Biochemist: The target is a viral endolysin. Where is the site?

Structural biologist: On a lysine-rich helical surface and the adjoining loop. All structures and binding effects here are computed, not measured, and may be mistaken.

Biochemist: The target sequence is: MSSLMCMALVIFSEARGEPLKGKQAVAEVVATRSIEWNKDVCGVIYQKGQFTGIRNVKPPKEGTPARKEWEDCHAIAKKYVHDEKAVTKYKVKRPTNFTNRALYFNRGSSCSNGNYKITKIGNHVFCR

The starting nanobody is: EVQLVESGGGLVQAGGSLRLSCVASGISISNLDMAWYRQPPGNERDWVATIHGGDTDYADSVKGRFTVSRDNAKNTLYLQMNSLEPEDTATYYCWDFDNDIWGQGTLVTVSS

In silico complex, binder last:
Amino acid sequence: MSSLMCMALVIFSEARGEPLKGKQAVAEVVATRSIEWNKDVCGVIYQKGQFTGIRNVKPPKEGTPARKEWEDCHAIAKKYVHDEKAVTKYKVKRPTNFTNRALYFNRGSSCSNGNYKITKIGNHVFCR
Amino acid sequence: EVQLVESGGGLVQAGGSLRLSCVASGISISNLDMAWYRQPPGNERDWVATIHGGDTDYADSVKGRFTVSRDNAKNTLYLQMNSLEPEDTATYYCWDFDNDIWGQGTLVTVSS
């Protein structure tokens, strides 16, 4: 499975129904993990115990109500996969992002496990 | 052999404009995901602008001043740079994400 498909699936699984920035923020967390943990995007996403809901998600069929949201997730995924490759392969400067390099997120307003709160977007809090 | 060649760089006064070109050979650029990056002297390459299909995206530092576009008939990616500032001084590169190919770069110098 390509990095693009892995990223699109995790955004759709984790941020379906969230605003545009909420979807982008999920992609930013995955990209940050890929860069800082030196793992490919799919390796981050399919790590045991991570994003377990993704295993039951498929791209919606053309003409279905969910298809537009899937396409939005896929477009977001392209940007962040491109950025991750530029940074990891070519040592390009990492673009500034609005989660300030968050590594974790959860639903609600408080971070789990003593993590530091960076921002809340939609129904998720983004943490480091 | 697939090749990207940037041109249009040069010396310009602050407030001026330049248009950069990235001419592709060996591939068609239509529908490719492509981007502009820049490397200021002594610094890392930094993202400037991306084009995917009909959608464009820009770094905050250039938003409203720079425009990326492509001309499929000329097989050329453009970067229109307006209201240039000394901080825009850099070597500018185009990148073809799909084929993982960079151009050799074109130098832009913005004098105060």

What holds them together?

Structural biologist: Numbering each chain sequentially, binder Trp95, Phe97 and Asp100 in CDR3 cover target His82, Lys85, Ala86 and Tyr90. Binder Asp33 in CDR1 pairs with target Lys78, and the framework meets target Val92 and Lys93.

Biochemist: Give a verdict on changing binder histidine 52 to threonine, tryptophan 95 to tyrosine and phenylalanine 97 to leucine: tighter, looser or the same?

Structural biologist: Predicted far looser, with no reliable pose. Shrinking both aromatics may remove packing against target His82, Lys85, Ala86 and Tyr90. Binder His52 only grazes target His82.

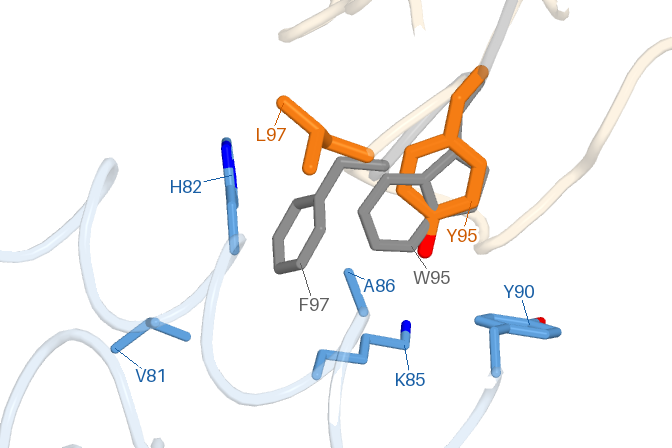
Phenylalanine 97 to leucine and tryptophan 95 to tyrosine near target His82 and Tyr90, with old side chains gray, new ones orange and target residues blue. Throughout, dashed lines are the polar contacts of just the one model drawn; the text goes by what most predictions agree on, which may be fewer bonds.

Biochemist: Following aspartate 33 to glutamate, tryptophan 95 to leucine and phenylalanine 97 to tyrosine, how does binding compare with the incumbent, our best so far?

Structural biologist: Far worse in the prediction, which finds no convincing complex. Glutamate keeps the charge facing target Lys78, but its extra length, or either CDR3 substitution, could spoil the fit.

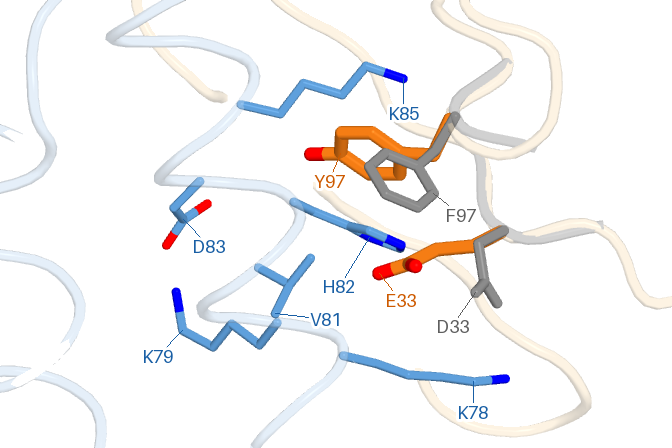
Phenylalanine 97 to tyrosine and aspartate 33 to glutamate near target Lys78 and His82.

Biochemist: How do aspartate 55 to glutamate, aspartate 98 to asparagine and asparagine 99 to glycine alter recognition?

Structural biologist: Predicted recognition worsens. None of the original residues holds a steady contact. Binder Asn98 now brushes target His82 and binder Trp95 packs there, but binder Phe97 leaves target Lys85. Perhaps the loop loosens.

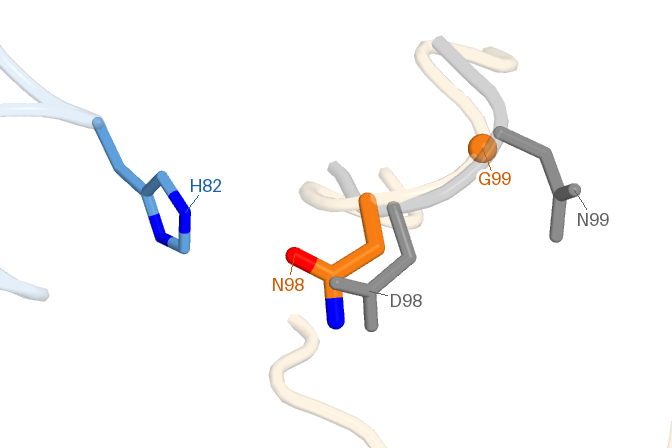
Aspartate 98 to asparagine and asparagine 99 to glycine near target His82.

Biochemist: Are aspartate 57 to serine, tryptophan 95 to tyrosine and phenylalanine 97 to leucine favourable or unfavourable?

Structural biologist: Strongly unfavourable as modelled, with placement uncertain. Binder Asp57 only skims target Lys79, so suspicion falls on the aromatic replacements shared with the first step.

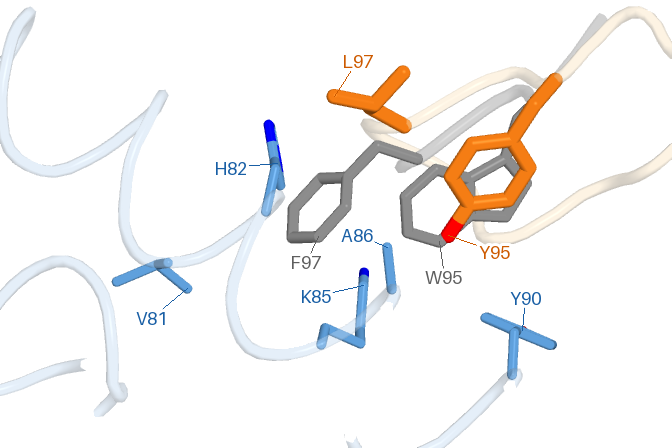
Tryptophan 95 to tyrosine and phenylalanine 97 to leucine near target Lys85 and Ala86.

Biochemist: Hypothetically, would tryptophan 95 to tyrosine, phenylalanine 97 to aspartate and aspartate 100 to valine make this binder worse at binding the target or better?

Structural biologist: Much worse is the prediction, without a trustworthy pose. Aromatic surface shrinks, and valine cannot reproduce binder Asp100's salt bridges to target Lys85 and Lys89.

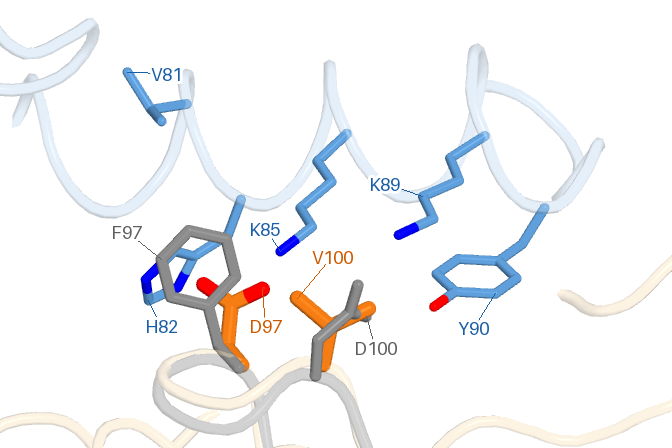
Phenylalanine 97 to aspartate and aspartate 100 to valine near target Lys85 and Lys89.

Biochemist: Do serine 28 to threonine, glycine 53 to tyrosine and aspartate 100 to glutamate strengthen or weaken binding?

Structural biologist: They are predicted to weaken it greatly, leaving the complex unresolved. The first two positions start without stable contacts. Tyrosine might strain CDR2, or glutamate might misplace the charge serving target Lys85 and Lys89.

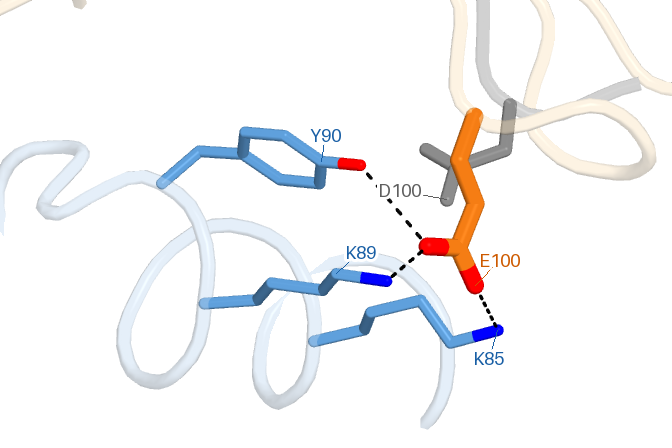
Aspartate 100 to glutamate near target Lys85, Lys89 and Tyr90.

Biochemist: Your verdict on aspartate 33 to asparagine, phenylalanine 97 to glycine and aspartate 100 to glycine?

Structural biologist: Far looser as computed, with no dependable pose. The binder gives up charges paired with target lysines and a ring against target His82. The starting design remains the incumbent.

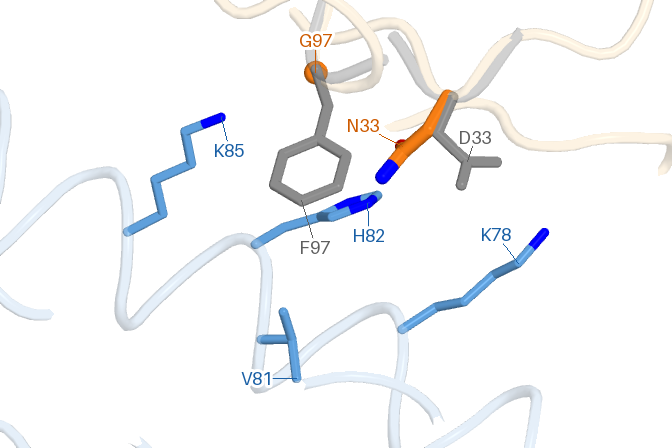
Aspartate 33 to asparagine and phenylalanine 97 to glycine near target Lys78 and His82.

Biochemist: After aspartate 33 to tryptophan, aspartate 57 to tryptophan and phenylalanine 97 to methionine, how does binding compare?

Structural biologist: It is predicted to be better, making this the incumbent. Binder Trp33 trades a salt bridge for packing across target Ala75, Lys78, Lys79 and His82. Binder Trp57 rests on target Lys79, while binder Met97 keeps contact with target His82 and adds a backbone hydrogen bond. Broad rings plausibly suit the lysines' hydrocarbon stems, though no substitution earns sole credit. Binder Asp46 loses its salt bridge to target Lys93.

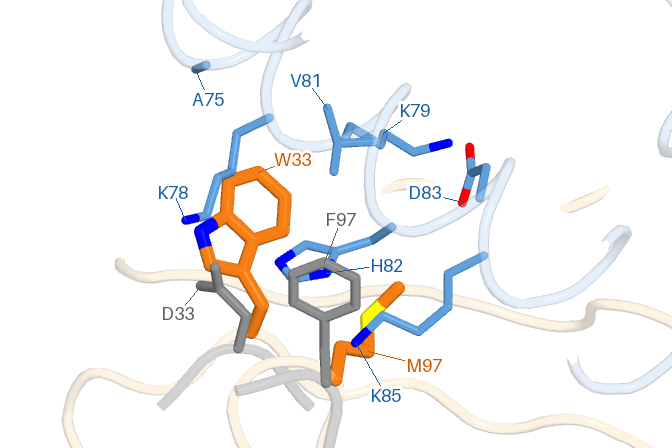
Aspartate 33 to tryptophan and phenylalanine 97 to methionine near target Lys78, Lys79 and His82.

Biochemist: How does aspartate 100 to proline alter recognition?

Structural biologist: Predicted recognition worsens sharply, and no credible pose emerges. Proline cannot supply the aspartate's salt bridge to target Lys89 or its hydrogen bond to target Tyr90, which may matter in this background.

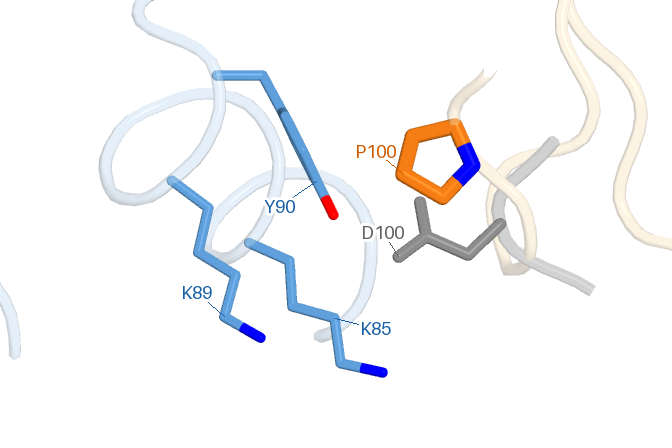
Aspartate 100 to proline near target Lys89 and Tyr90.

Biochemist: Are threonine 50 to isoleucine, tryptophan 57 to tyrosine and aspartate 98 to asparagine favourable or unfavourable?

Structural biologist: Predicted very unfavourable, with the binder's position unclear. The first two alter the surface facing target Lys79, and the third removes a charge near target Lys78. Any could contribute.

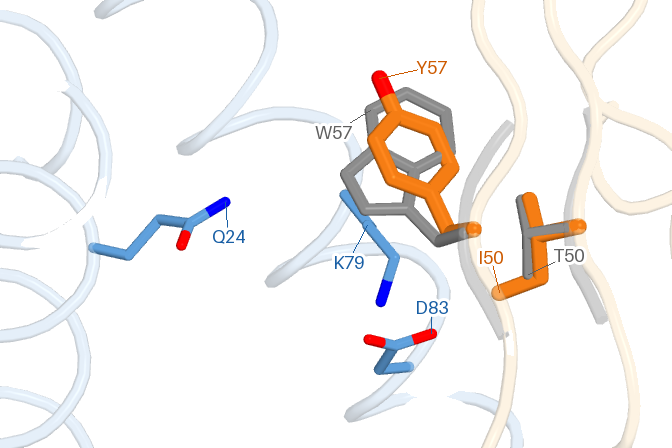
Tryptophan 57 to tyrosine and threonine 50 to isoleucine near target Lys79.

Biochemist: Would aspartate 55 to leucine leave the nanobody worse at holding the target, or better?

Structural biologist: Better, as modelled, and it is carried forward. Leucine lightly touches target Ala75 where aspartate has no steady partner, and binder Trp47 gains contact with target Pro95. A nonpolar side chain may suit this edge.

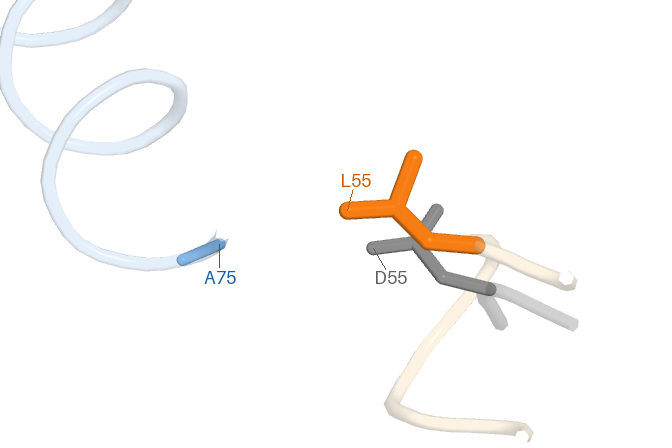
Aspartate 55 to leucine near target Ala75.

Biochemist: On this incumbent, does aspartate 100 to proline strengthen or weaken binding?

Structural biologist: Neither; predicted binding stays about the same, so it is not kept. Proline loses the polar bonds but still lies against target Lys85 and Tyr90. Nearby packing shifts, and binder Asp98 gains a hydrogen bond to target His82, perhaps compensating. The contacts don't explain why binder Leu55 makes proline tolerable.

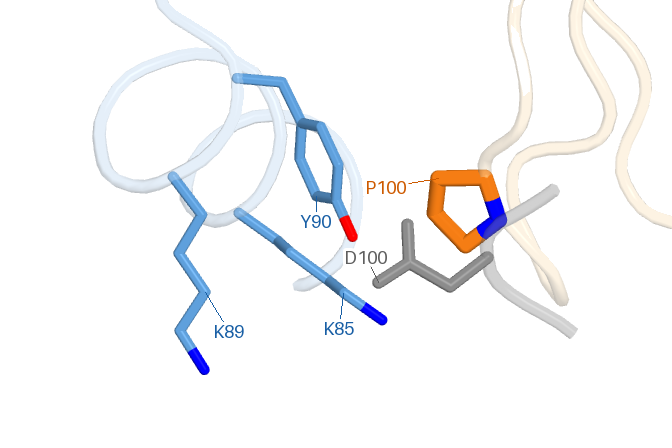
Aspartate 100 to proline near target Lys85 and Tyr90.

Biochemist: Glycine 54 to serine: tighter, looser or the same?

Structural biologist: About the same by prediction. Neither residue steadily engages the target, and the incumbent stands.

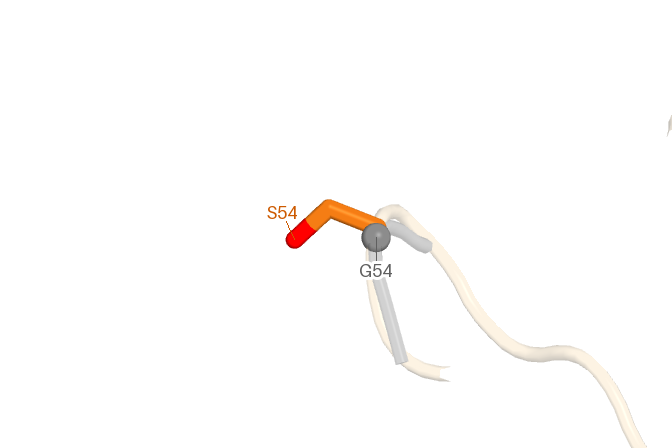
Glycine 54 to serine, with no target residue close enough to draw.

Biochemist: With glycine 54 to serine, threonine 56 to isoleucine and aspartate 100 to proline together, how does binding compare?

Structural biologist: Predicted binding is better, and all three are kept. Binder positions 54 and 56 have no lasting contacts before or after. Binder Pro100 sits on target Tyr90 and binder Trp102 gains target Val92, yet other packing is lost and binder Lys63 approaches the like-charged target Lys21. The contacts don't explain the gain. Serine and proline each look neutral alone, so isoleucine or the combination may be responsible.

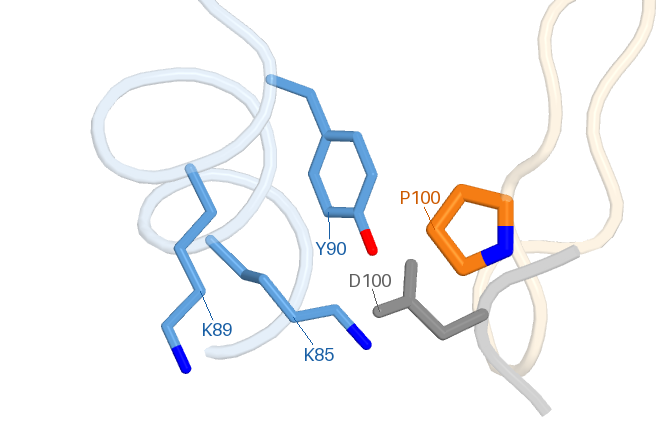
Aspartate 100 to proline beside target Lys85, Lys89 and Tyr90.

Biochemist: How does methionine 97 to arginine alter recognition?

Structural biologist: Modelled recognition worsens greatly, with no reliable placement. Methionine lies against target His82, with a backbone hydrogen bond to target Lys85. Arginine probably brings unwelcome positive charge among the lysines.

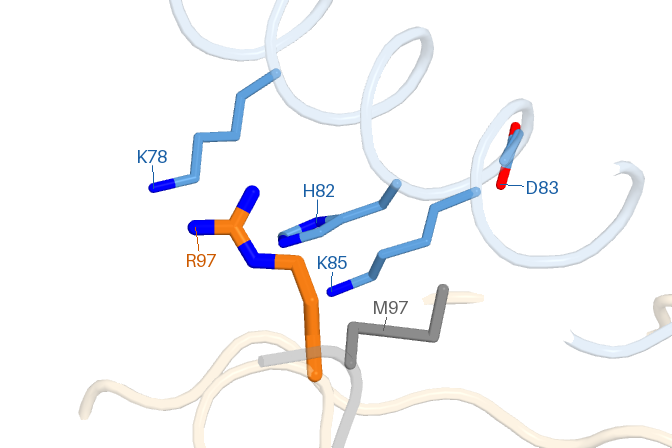
Methionine 97 to arginine near target Lys78, His82 and Lys85.

Biochemist: Are tryptophan 33 to phenylalanine, threonine 50 to valine and leucine 55 to arginine favourable or unfavourable?

Structural biologist: Highly unfavourable in the prediction. The binder shifts, and none of the new residues holds a steady contact. A smaller ring against the target helix, or added positive charge, could be why.

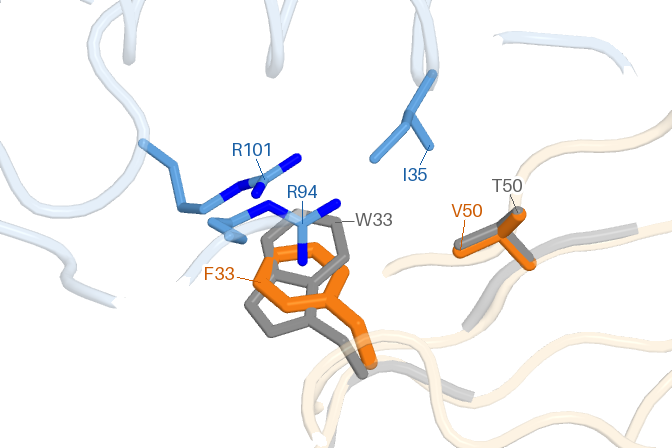
Tryptophan 33 to phenylalanine and threonine 50 to valine, overlaid in the variant's pose with target Ile35, Arg94 and Arg101.

Biochemist: Would tryptophan 33 to leucine alone give a worse binder or a better one?

Structural biologist: Worse for predicted binding, so tryptophan stays. Leucine retains target Lys78, Lys79 and His82 but misses Ala75, and binder Met97 loses its backbone hydrogen bond. New contacts, including a salt bridge from binder Asp98 to target Lys78, apparently cannot replace the broad ring.

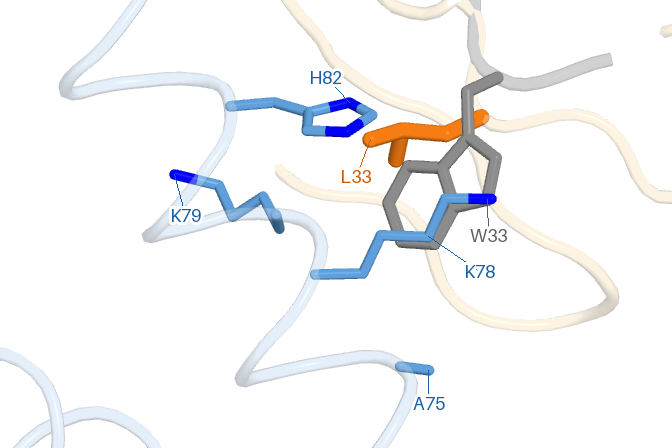
Tryptophan 33 to leucine near target Ala75, Lys78, Lys79 and His82.

Biochemist: Which design is best overall?

Structural biologist: The incumbent carrying Trp33, Ser54, Leu55, Ile56, Trp57, Met97 and Pro100, predicted to bind far better than the start, with a confidently modelled interface.

Its sequence is: EVQLVESGGGLVQAGGSLRLSCVASGISISNLWMAWYRQPPGNERDWVATIHGSLIWYADSVKGRFTVSRDNAKNTLYLQMNSLEPEDTATYYCWDMDNPIWGQGTLVTVSS

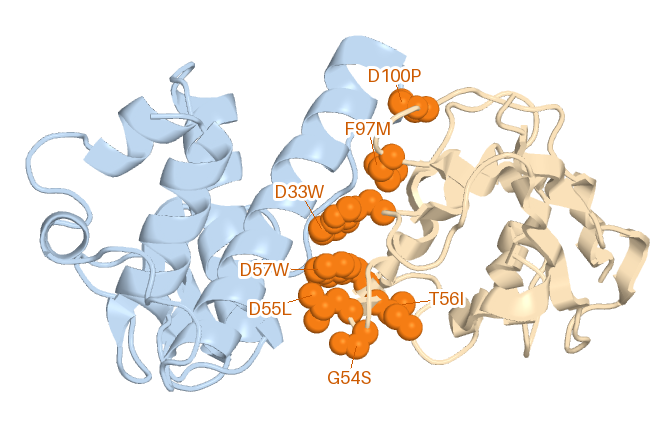
The final complex, with the target pale blue, the binder pale orange and substituted side chains as orange spheres.

Biochemist: What does this target want from a binder?

Structural biologist: The predictions favour broad packing along its helix: tryptophan at binder position 33 over target Ala75, Lys78, Lys79 and His82, another at 57 against target Ile76 and Lys79, and leucine at 55 alongside. In CDR3 they favour Trp95 against target Ala86 and Tyr90, with uncharged Met97 and hydrogen-bonding Asp98 at target His82. Binder position 100 takes aspartate or, in some backgrounds, proline, while the framework holds target Val92 and Lys93.

They argue against shrinking binder Trp33 or placing arginine at 97. Replacing binder Trp95 or Asp98 also looks risky, though those substitutions only appear alongside others.